Substitutions in a nanobody against a Bacillota antirepressor C-terminal domain

The target is an antirepressor protein C-terminal domain-containing protein from Bacillota, possibly just one domain of it: MNDVLNVTATQIDDMKHCIGFAIQRVKRGKYKAYRNRYIASDDNRGWDDLVSKGLARKQSFKNGSGENPQLYYLSEEGFRFLGGLLEVKITEMD

The starting nanobody, numbered sequentially rather than by an antibody scheme: QVQLVESGGGLVQAGGSLRLSCAASGSIFSDNFVGWYRQAPGKQRELVAAILEGGKIEYADSVKGRFTLSRDNAKNTVYLQMNSLKPEDTAVYYCNVIKVREYWGQGTQVTVSS

Structure prediction before any mutation:
């Protein structure tokens, strides 16, 4: 069985936005990420799917205040997966 | 590398107050997710208070009105002011920052006696 994970174009765009990816900031095949966050006002199906696949992580408030903010961010495997798709090495900006 | 160090925990009677501090070795708090978590014995770690993107501060319902999260960027420190403490607040409290990597402190014990 192949280890390739299926994600949608929307999910890829969300992962790129999460880390601030812009092609003009790629230098010598490397992208230095300055952020790793996506704030949702509630559970997000696309991001929850990424979490179930091990590509993202989730931090939630355990209350029902009418807003249920969710913090999503890429896991290390998520960085490798996205980096593979974009053909760049993703590292943390110093 | 950024290091986070929590302090200010201790033993306090119910109804009392404590102020937790999380000092960072570098300027990491101003634009990043910052969270205070707690973990009681036998329970999962839970988010207590956080500064989200844009500076919005959120609290768990169980602490809303009693706890106040604040940030002092000049000192590279965030604070959790805990008032009207209850035995149910007993836990190890952790500071967390997500820049790109996750950074966690070692934790500080808060014990609230009846």
């Amino acid at each position: 069985m192949n280890d390739v994970l299926n994600v949608t174009a929307t999910q890829i765009d969300d992962m790129k936005h999460c880390i601030g990816f812009a092609i003009q900031r790629v230098k010598r095949g490397k992208y230095k990420a300055y952020r790793n966050r996506y704030i949702a006002s509630d559970d997000n199906r696309g991001w929850d799917d990424l979490v179930s696949k091990g590509l993202a992580r989730k931090q939630s408030f355990k209350n029902g205040s009418g807003e249920n903010p969710q913090l999503y961010y890429l896991s290390e495997e998520g960085f490798r997966f996205l980096g593979g798709l974009l053909e760049v090495k993703i590292t943390e900006m110093d | 590398q950024v290091q986070l160090v929590e302090s200010g925990g201790g033993l306090v009677q119910a109804g009392g107050s404590l102020r937790l501090s999380c000092a960072a070795s570098g300027s990491i708090f101003s634009d990043n997710f910052v969270g205070w978590y707690r973990q009681a014995p036998g329970k999962q770690r839970e988010l207590v208070a956080a500064i989200l993107e844009g500076g919005k501060i959120e609290y768990a319902d169980s602490v809303k009105g009693r706890f106040t999260l604040s940030r002092d960027n000049a000192k590279n420190t965030v604070y959790l002011q805990m008032n009207s403490l209850k035995p149910e607040d007993t836990a190890v409290y952790y500071c967390n920052v997500i820049k790109v990597r996750e950074y966690w402190g070692q934790g500080t014990q808060v014990t609230v006696s009846s």

All structures and binding effects here come from computation, not from experiment.

The first variant, E53Y+K99L+V100S+Y103F, is predicted to bind far worse. It cannot be placed reliably on the target, so only the starting contacts offer clues. In CDR2, Glu53 forms a salt bridge with target Arg37. In CDR3, Lys99 and Tyr103 contact target Glu92, while Val100 packs against a patch including target Ala33 and Phe79. Losing charges, a hydroxyl and a hydrophobic side chain together could hurt in several ways.

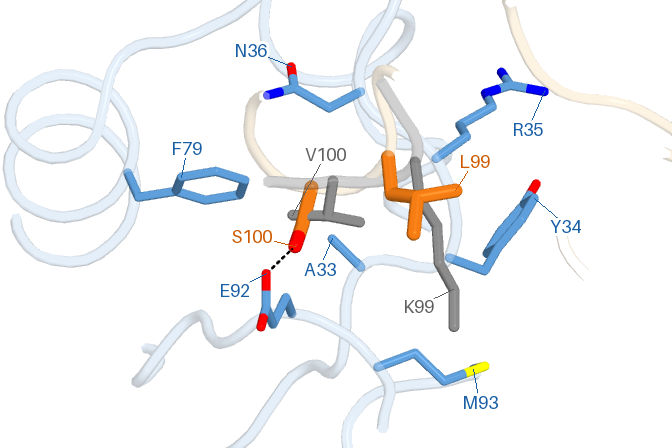
V100S and K99L near target Ala33, Asn36, Phe79 and Glu92, with old side chains gray, new ones orange and target residues blue. The close-ups each come from a single predicted structure, whose polar contacts are dashed; the text counts only contacts that most of the models share.

With N32R+A50M, predicted binding is essentially unchanged. Position 32 in CDR1 only grazes the target as either residue. In CDR2, Ala50 packs against target Phe61, whereas methionine just brushes target Gln59. Binder Phe33 gains packing on target Arg37 and Ile39, but Lys99 loses its backbone hydrogen bond to target Asn36, so gains and losses may cancel.

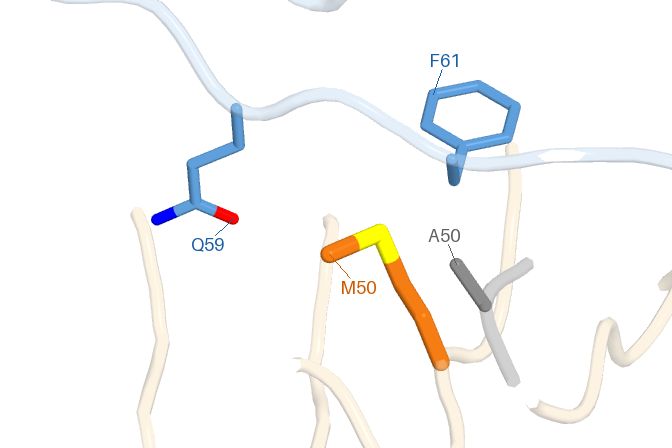
A50M beside target Gln59 and Phe61.

F33P+R101A is predicted to weaken binding severely, and no dependable bound structure emerges. In the starting design, CDR1 Phe33 rests on target Leu71, and the backbone of CDR3 Arg101 hydrogen bonds to target Glu92. Proline removes the aromatic ring and restricts the backbone, which makes it a plausible culprit, though the alanine may contribute.

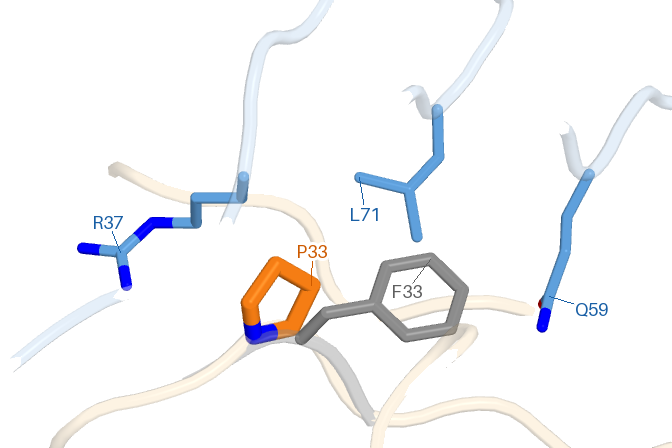
F33P, with the variant laid onto the earlier design's pose, near target Arg37, Gln59 and Leu71.

E58I leaves the modelled interface about as good as before. This CDR2 position goes from skimming target Phe61 to packing on it, and framework Asp61 picks up a hydrogen bond to the backbone of target Gly64. Isoleucine suits an aromatic neighbour, but the added contact brings no clear benefit, and the starting design remains the running best.

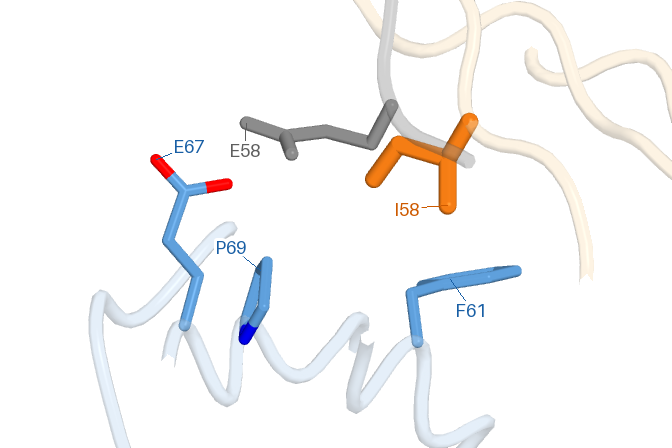
E58I among target Phe61, Glu67 and Pro69.

F29N+E53S is predicted to strengthen binding and becomes the running best. In CDR1, Phe29 has no persistent target contact, whereas asparagine hydrogen bonds to the backbone of target Tyr34. Binder Asn32 now does likewise, and Asp31 packs on target Tyr34 and Arg35, which Val100 stops packing against. Ser53 gives up the salt bridge to target Arg37, so that bridge appears dispensable. Closer CDR1 engagement may explain the gain, but neither substitution is tested alone.

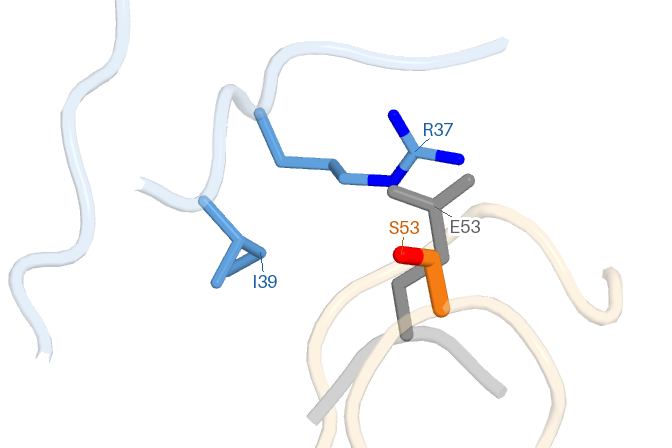
E53S next to target Arg37 and Ile39.

Next comes S27R+D31E+F33A+V100N, a much poorer predicted binder. In CDR1, Arg27 reaches target Asp94 and Glu31 retains the aspartate's salt bridge to target Arg37, but Ala33 largely loses the phenylalanine's contact with target Leu71. In CDR3, Asn100 still meets target Phe79 but no longer packs on target Ala33, and the backbone bonds from positions 99 and 100 to target Asn36 disappear. The loss of both hydrophobic side chains is a likely cause.

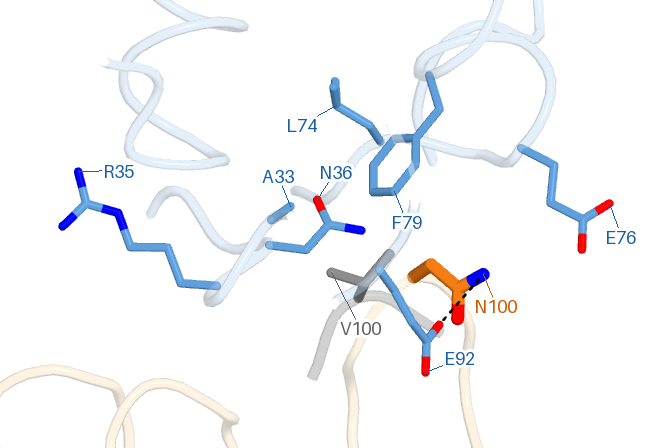
V100N with target Ala33, Asn36, Phe79 and Glu92.

L52F makes no appreciable difference to predicted binding. In the running best, CDR2 Leu52 packs on target Phe61, and the larger ring extends to target Ile39 and Pro69 too. Meanwhile, binder Asp61 loses its hydrogen bond to target Gly64. This nonpolar surface seems to accept either side chain, and leucine stays.

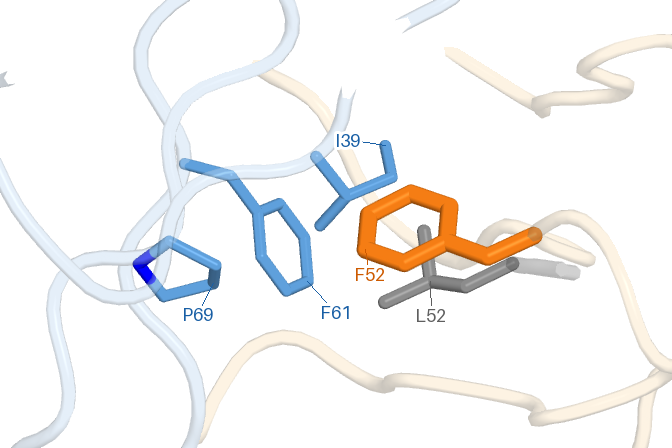
L52F against target Ile39, Phe61 and Pro69.

For D31R+V100P+E102I+Y103V, the modelled interface deteriorates sharply, to the point that the binder's position is uncertain. The running best suggests several reasons. Arginine replaces an aspartate paired with target Arg37, potentially setting like charges together. Proline lacks the backbone NH that position 100 can offer the target. Ile102 and Val103 cannot reproduce the side-chain hydrogen bonds of Glu102 to target Tyr73 and of Tyr103 to target Glu92.

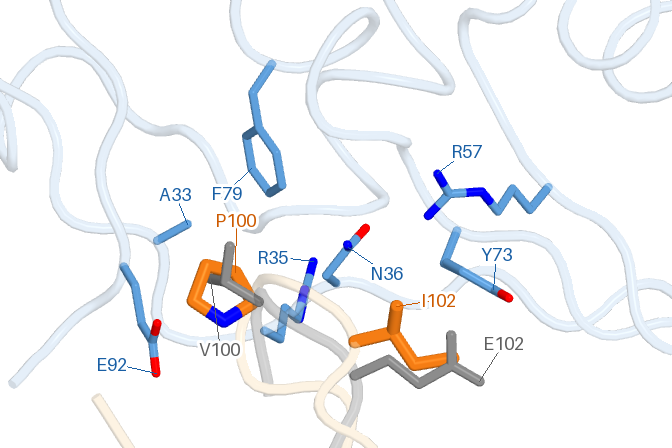
V100P and E102I near target Asn36, Arg57, Tyr73, Phe79 and Glu92.

V100L is predicted to improve binding, and it is carried forward. Valine at this CDR3 position packs on target Ala33, Phe79 and Glu92. Leucine keeps those contacts and the backbone hydrogen bonds to target Asn36 and Glu92, while adding packing on target Asn36, Ile90 and Thr91. As the only substitution, it earns the credit, probably because its longer side chain fills this largely hydrophobic pocket more completely.

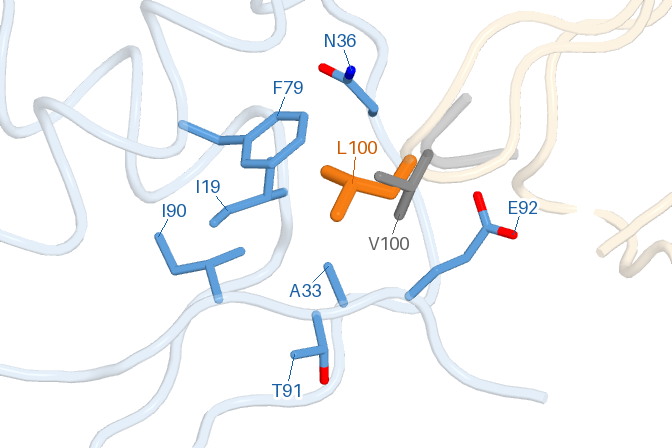
V100L among target Ile19, Ala33, Phe79, Ile90 and Thr91.

S27K+E58Q+K99H+E102L is predicted to impair binding heavily. Lys27 loses the serine's hydrogen bond to the backbone of target Asp94. His99 bonds to target Glu92 but drops the lysine's links to target Asn36 and Met93. Leu102 still packs on target Tyr73, without the glutamate's hydrogen bond to it or salt bridge to target Arg57, and Leu100 slips away from target Ile90. Gln58 removes a negative charge near target Glu67, but any benefit seems outweighed by the CDR3 losses.

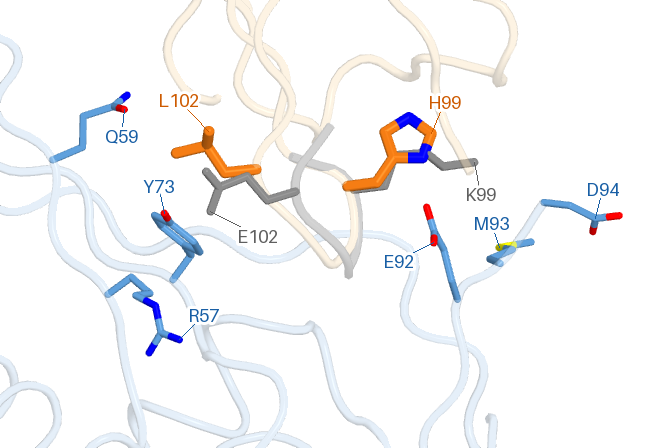
K99H and E102L near target Arg57, Tyr73, Glu92 and Met93.

N29F+S53K+K99H+L100V is also predicted to bind far worse than the running best, and yields no trustworthy complex. Phe29 cannot make the asparagine's hydrogen bond to target Tyr34, and Val100 undoes the leucine gain. Lysine brings positive charge to where Ser53 now hydrogen bonds to target Arg37. Histidine at 99 appears in another large decline, though again in company, so its share is unknown.

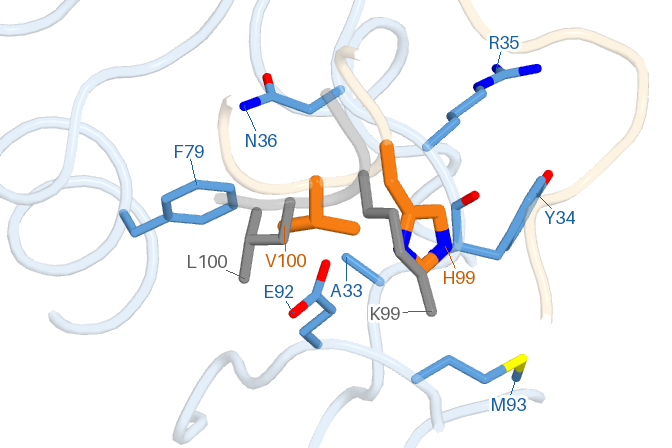
L100V and K99H with target Ala33, Asn36, Phe79, Glu92 and Met93.

Y59Q+L100R is predicted to weaken binding greatly. Position 59 in CDR2 stays at the fringe of the target loop around Asn63. Arg100 forms a salt bridge with target Glu76 and still packs on target Phe79, but loses target Ala33 and Ile90, along with the backbone bond to target Asn36. A new ion pair is apparently poor compensation for leucine's fit in the pocket.

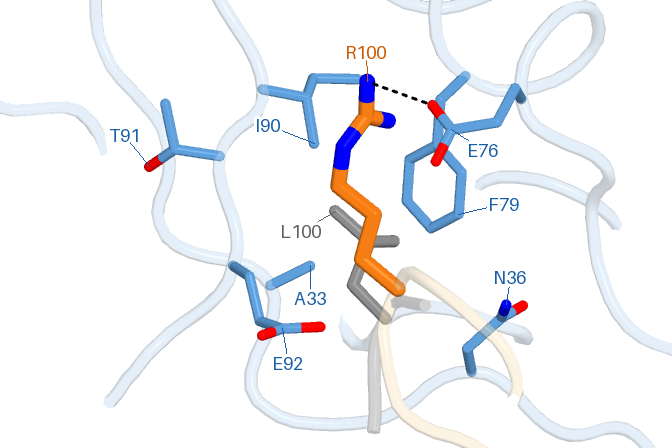
L100R among target Ala33, Glu76, Phe79, Ile90 and Glu92.

The modelled interface deteriorates markedly with S27A+L100G. Ala27 loses the serine's hydrogen bond to target Asp94. Gly100 preserves the backbone bonds to target Asn36 and Glu92, but all of leucine's packing vanishes. Although the two effects cannot be separated, this suggests that backbone bonding at position 100 needs the support of a side chain in the pocket.

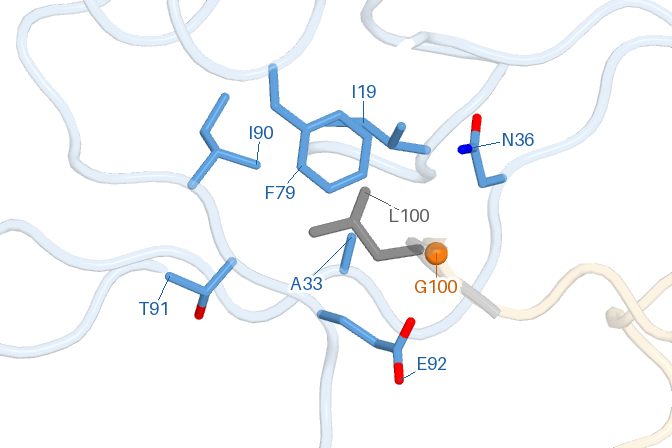
L100G with target Ala33, Asn36, Phe79, Ile90 and Glu92.

D31E+L52F+G55D+K99R is a better predicted binder and takes over as the running best. Glu31 moves its salt bridge from target Arg37 to Arg35 while keeping the backbone bond to Arg37. Arg99 retains the lysine's contacts and adds a salt bridge with target Glu92. Phe52 adds packing on target Pro69, and position 55 in CDR2 makes no lasting contact as either residue. Since L52F alone was neutral earlier, the new charge pairings are plausible contributors, but neither is isolated.

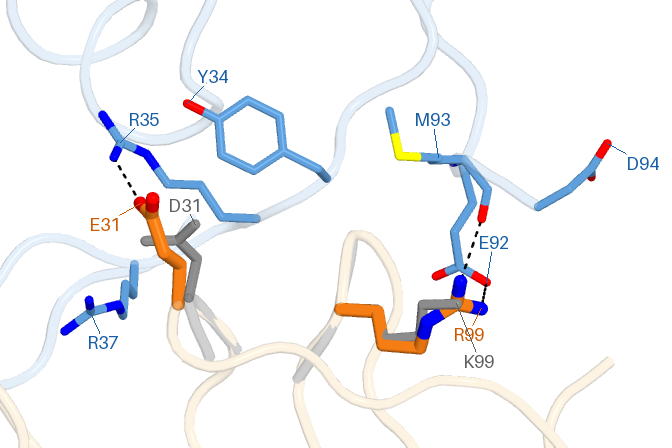
K99R and D31E near target Tyr34, Arg35, Arg37 and Glu92.

F52I+Y103F is predicted to impair binding substantially. Ile52 keeps target Ile39 and Phe61 but no longer reaches target Pro69. Phe103, lacking the tyrosine hydroxyl, loses both the hydrogen bond and the packing with target Glu92, and Leu100 loses its backbone bond to that same residue. Given the earlier tolerance at position 52, the missing hydroxyl is the stronger suspect.

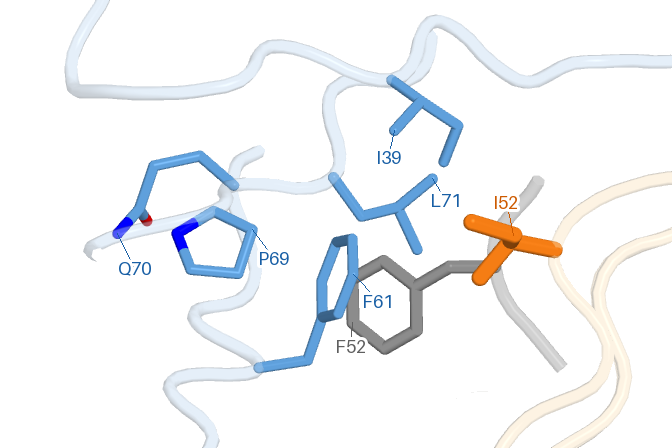
F52I beside target Ile39, Phe61 and Pro69.

With Y59W+L100I, the design is predicted to bind much worse. Position 59 goes from a glancing contact to a backbone hydrogen bond with target Gly64. Ile100 keeps its backbone bonds but stops packing on target Asn36, Ile90 and Thr91, leaving it with valine-like contacts. Isoleucine is as large as leucine but branches nearer the backbone, so shape probably matters here, though the tryptophan could share the blame.

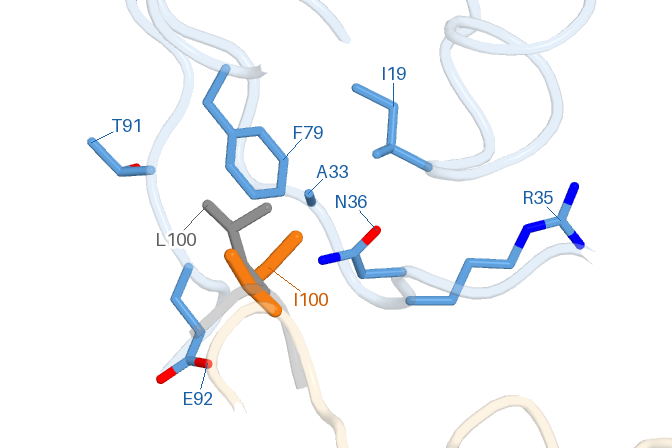
L100I among target Ala33, Asn36, Phe79, Thr91 and Glu92.

N29A+S30L+L100V+Y103W gives a far poorer predicted binder. Ala29 loses the hydrogen bond to target Tyr34, while its CDR1 neighbour at 30 stays clear of the target before and after. Val100 falls short of target Ile90 and Thr91, and Trp103 only brushes target Glu92 where tyrosine bonds to it. The backbone bonds from positions 100 and 101 to Glu92 go too, suggesting that CDR3 loosens as a whole.

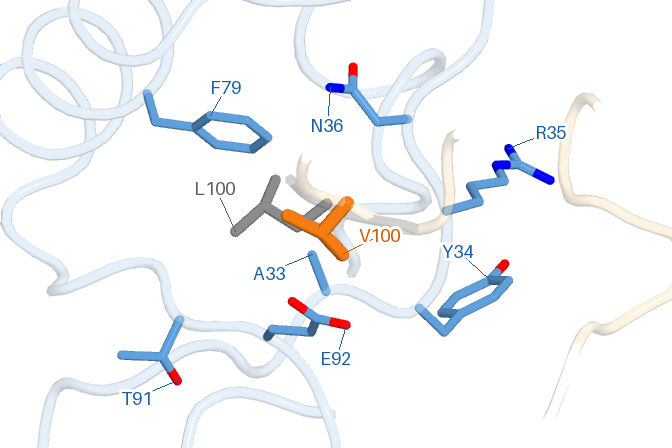
L100V with target Ala33, Tyr34, Phe79, Thr91 and Glu92.

The best design overall therefore carries F29N+D31E+L52F+E53S+G55D+K99R+V100L. It is predicted to bind far better than the starting nanobody, and its interface is modelled with confidence.

Its sequence is: QVQLVESGGGLVQAGGSLRLSCAASGSINSENFVGWYRQAPGKQRELVAAIFSGDKIEYADSVKGRFTLSRDNAKNTVYLQMNSLKPEDTAVYYCNVIRLREYWGQGTQVTVSS

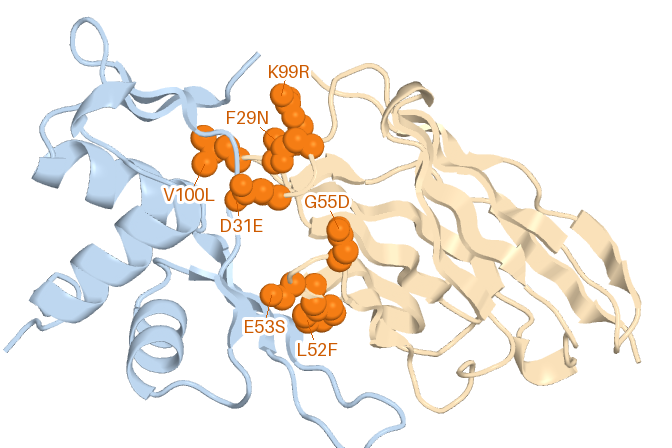
The whole final complex, with the target pale blue, the binder pale orange and side chains that differ from the start as orange spheres.

For this target, the predictions favor an interface centred on CDR3. The clearest preference is for leucine at binder position 100, packed among target Ala33, Phe79, Ile90 and Thr91, with its backbone bonded to target Asn36 and Glu92. Target Glu92 is also well served by a long, positively charged side chain at 99, the backbone of 101 and a tyrosine hydroxyl at 103. Glutamate at 102 supplies a hydrogen bond to target Tyr73.

In CDR1, the favored designs have asparagine at 29 for the backbone of target Tyr34, an acidic residue at 31 for target Arg35 or Arg37, and phenylalanine at 33 against target Leu71. In CDR2, leucine or phenylalanine at 52 suits target Ile39 and Phe61, and serine suffices at 53. Extra packing in that region brings little predicted gain by itself.

The predictions argue against small, polar, charged or beta-branched residues and proline at 100. They also discourage removing the Tyr103 hydroxyl, the Glu102 carboxylate or the Phe33 ring, using histidine at 99, and placing positive charge near target Arg37. Most of these warnings come from combined substitutions, so they are less certain than the preference for leucine over valine at 100.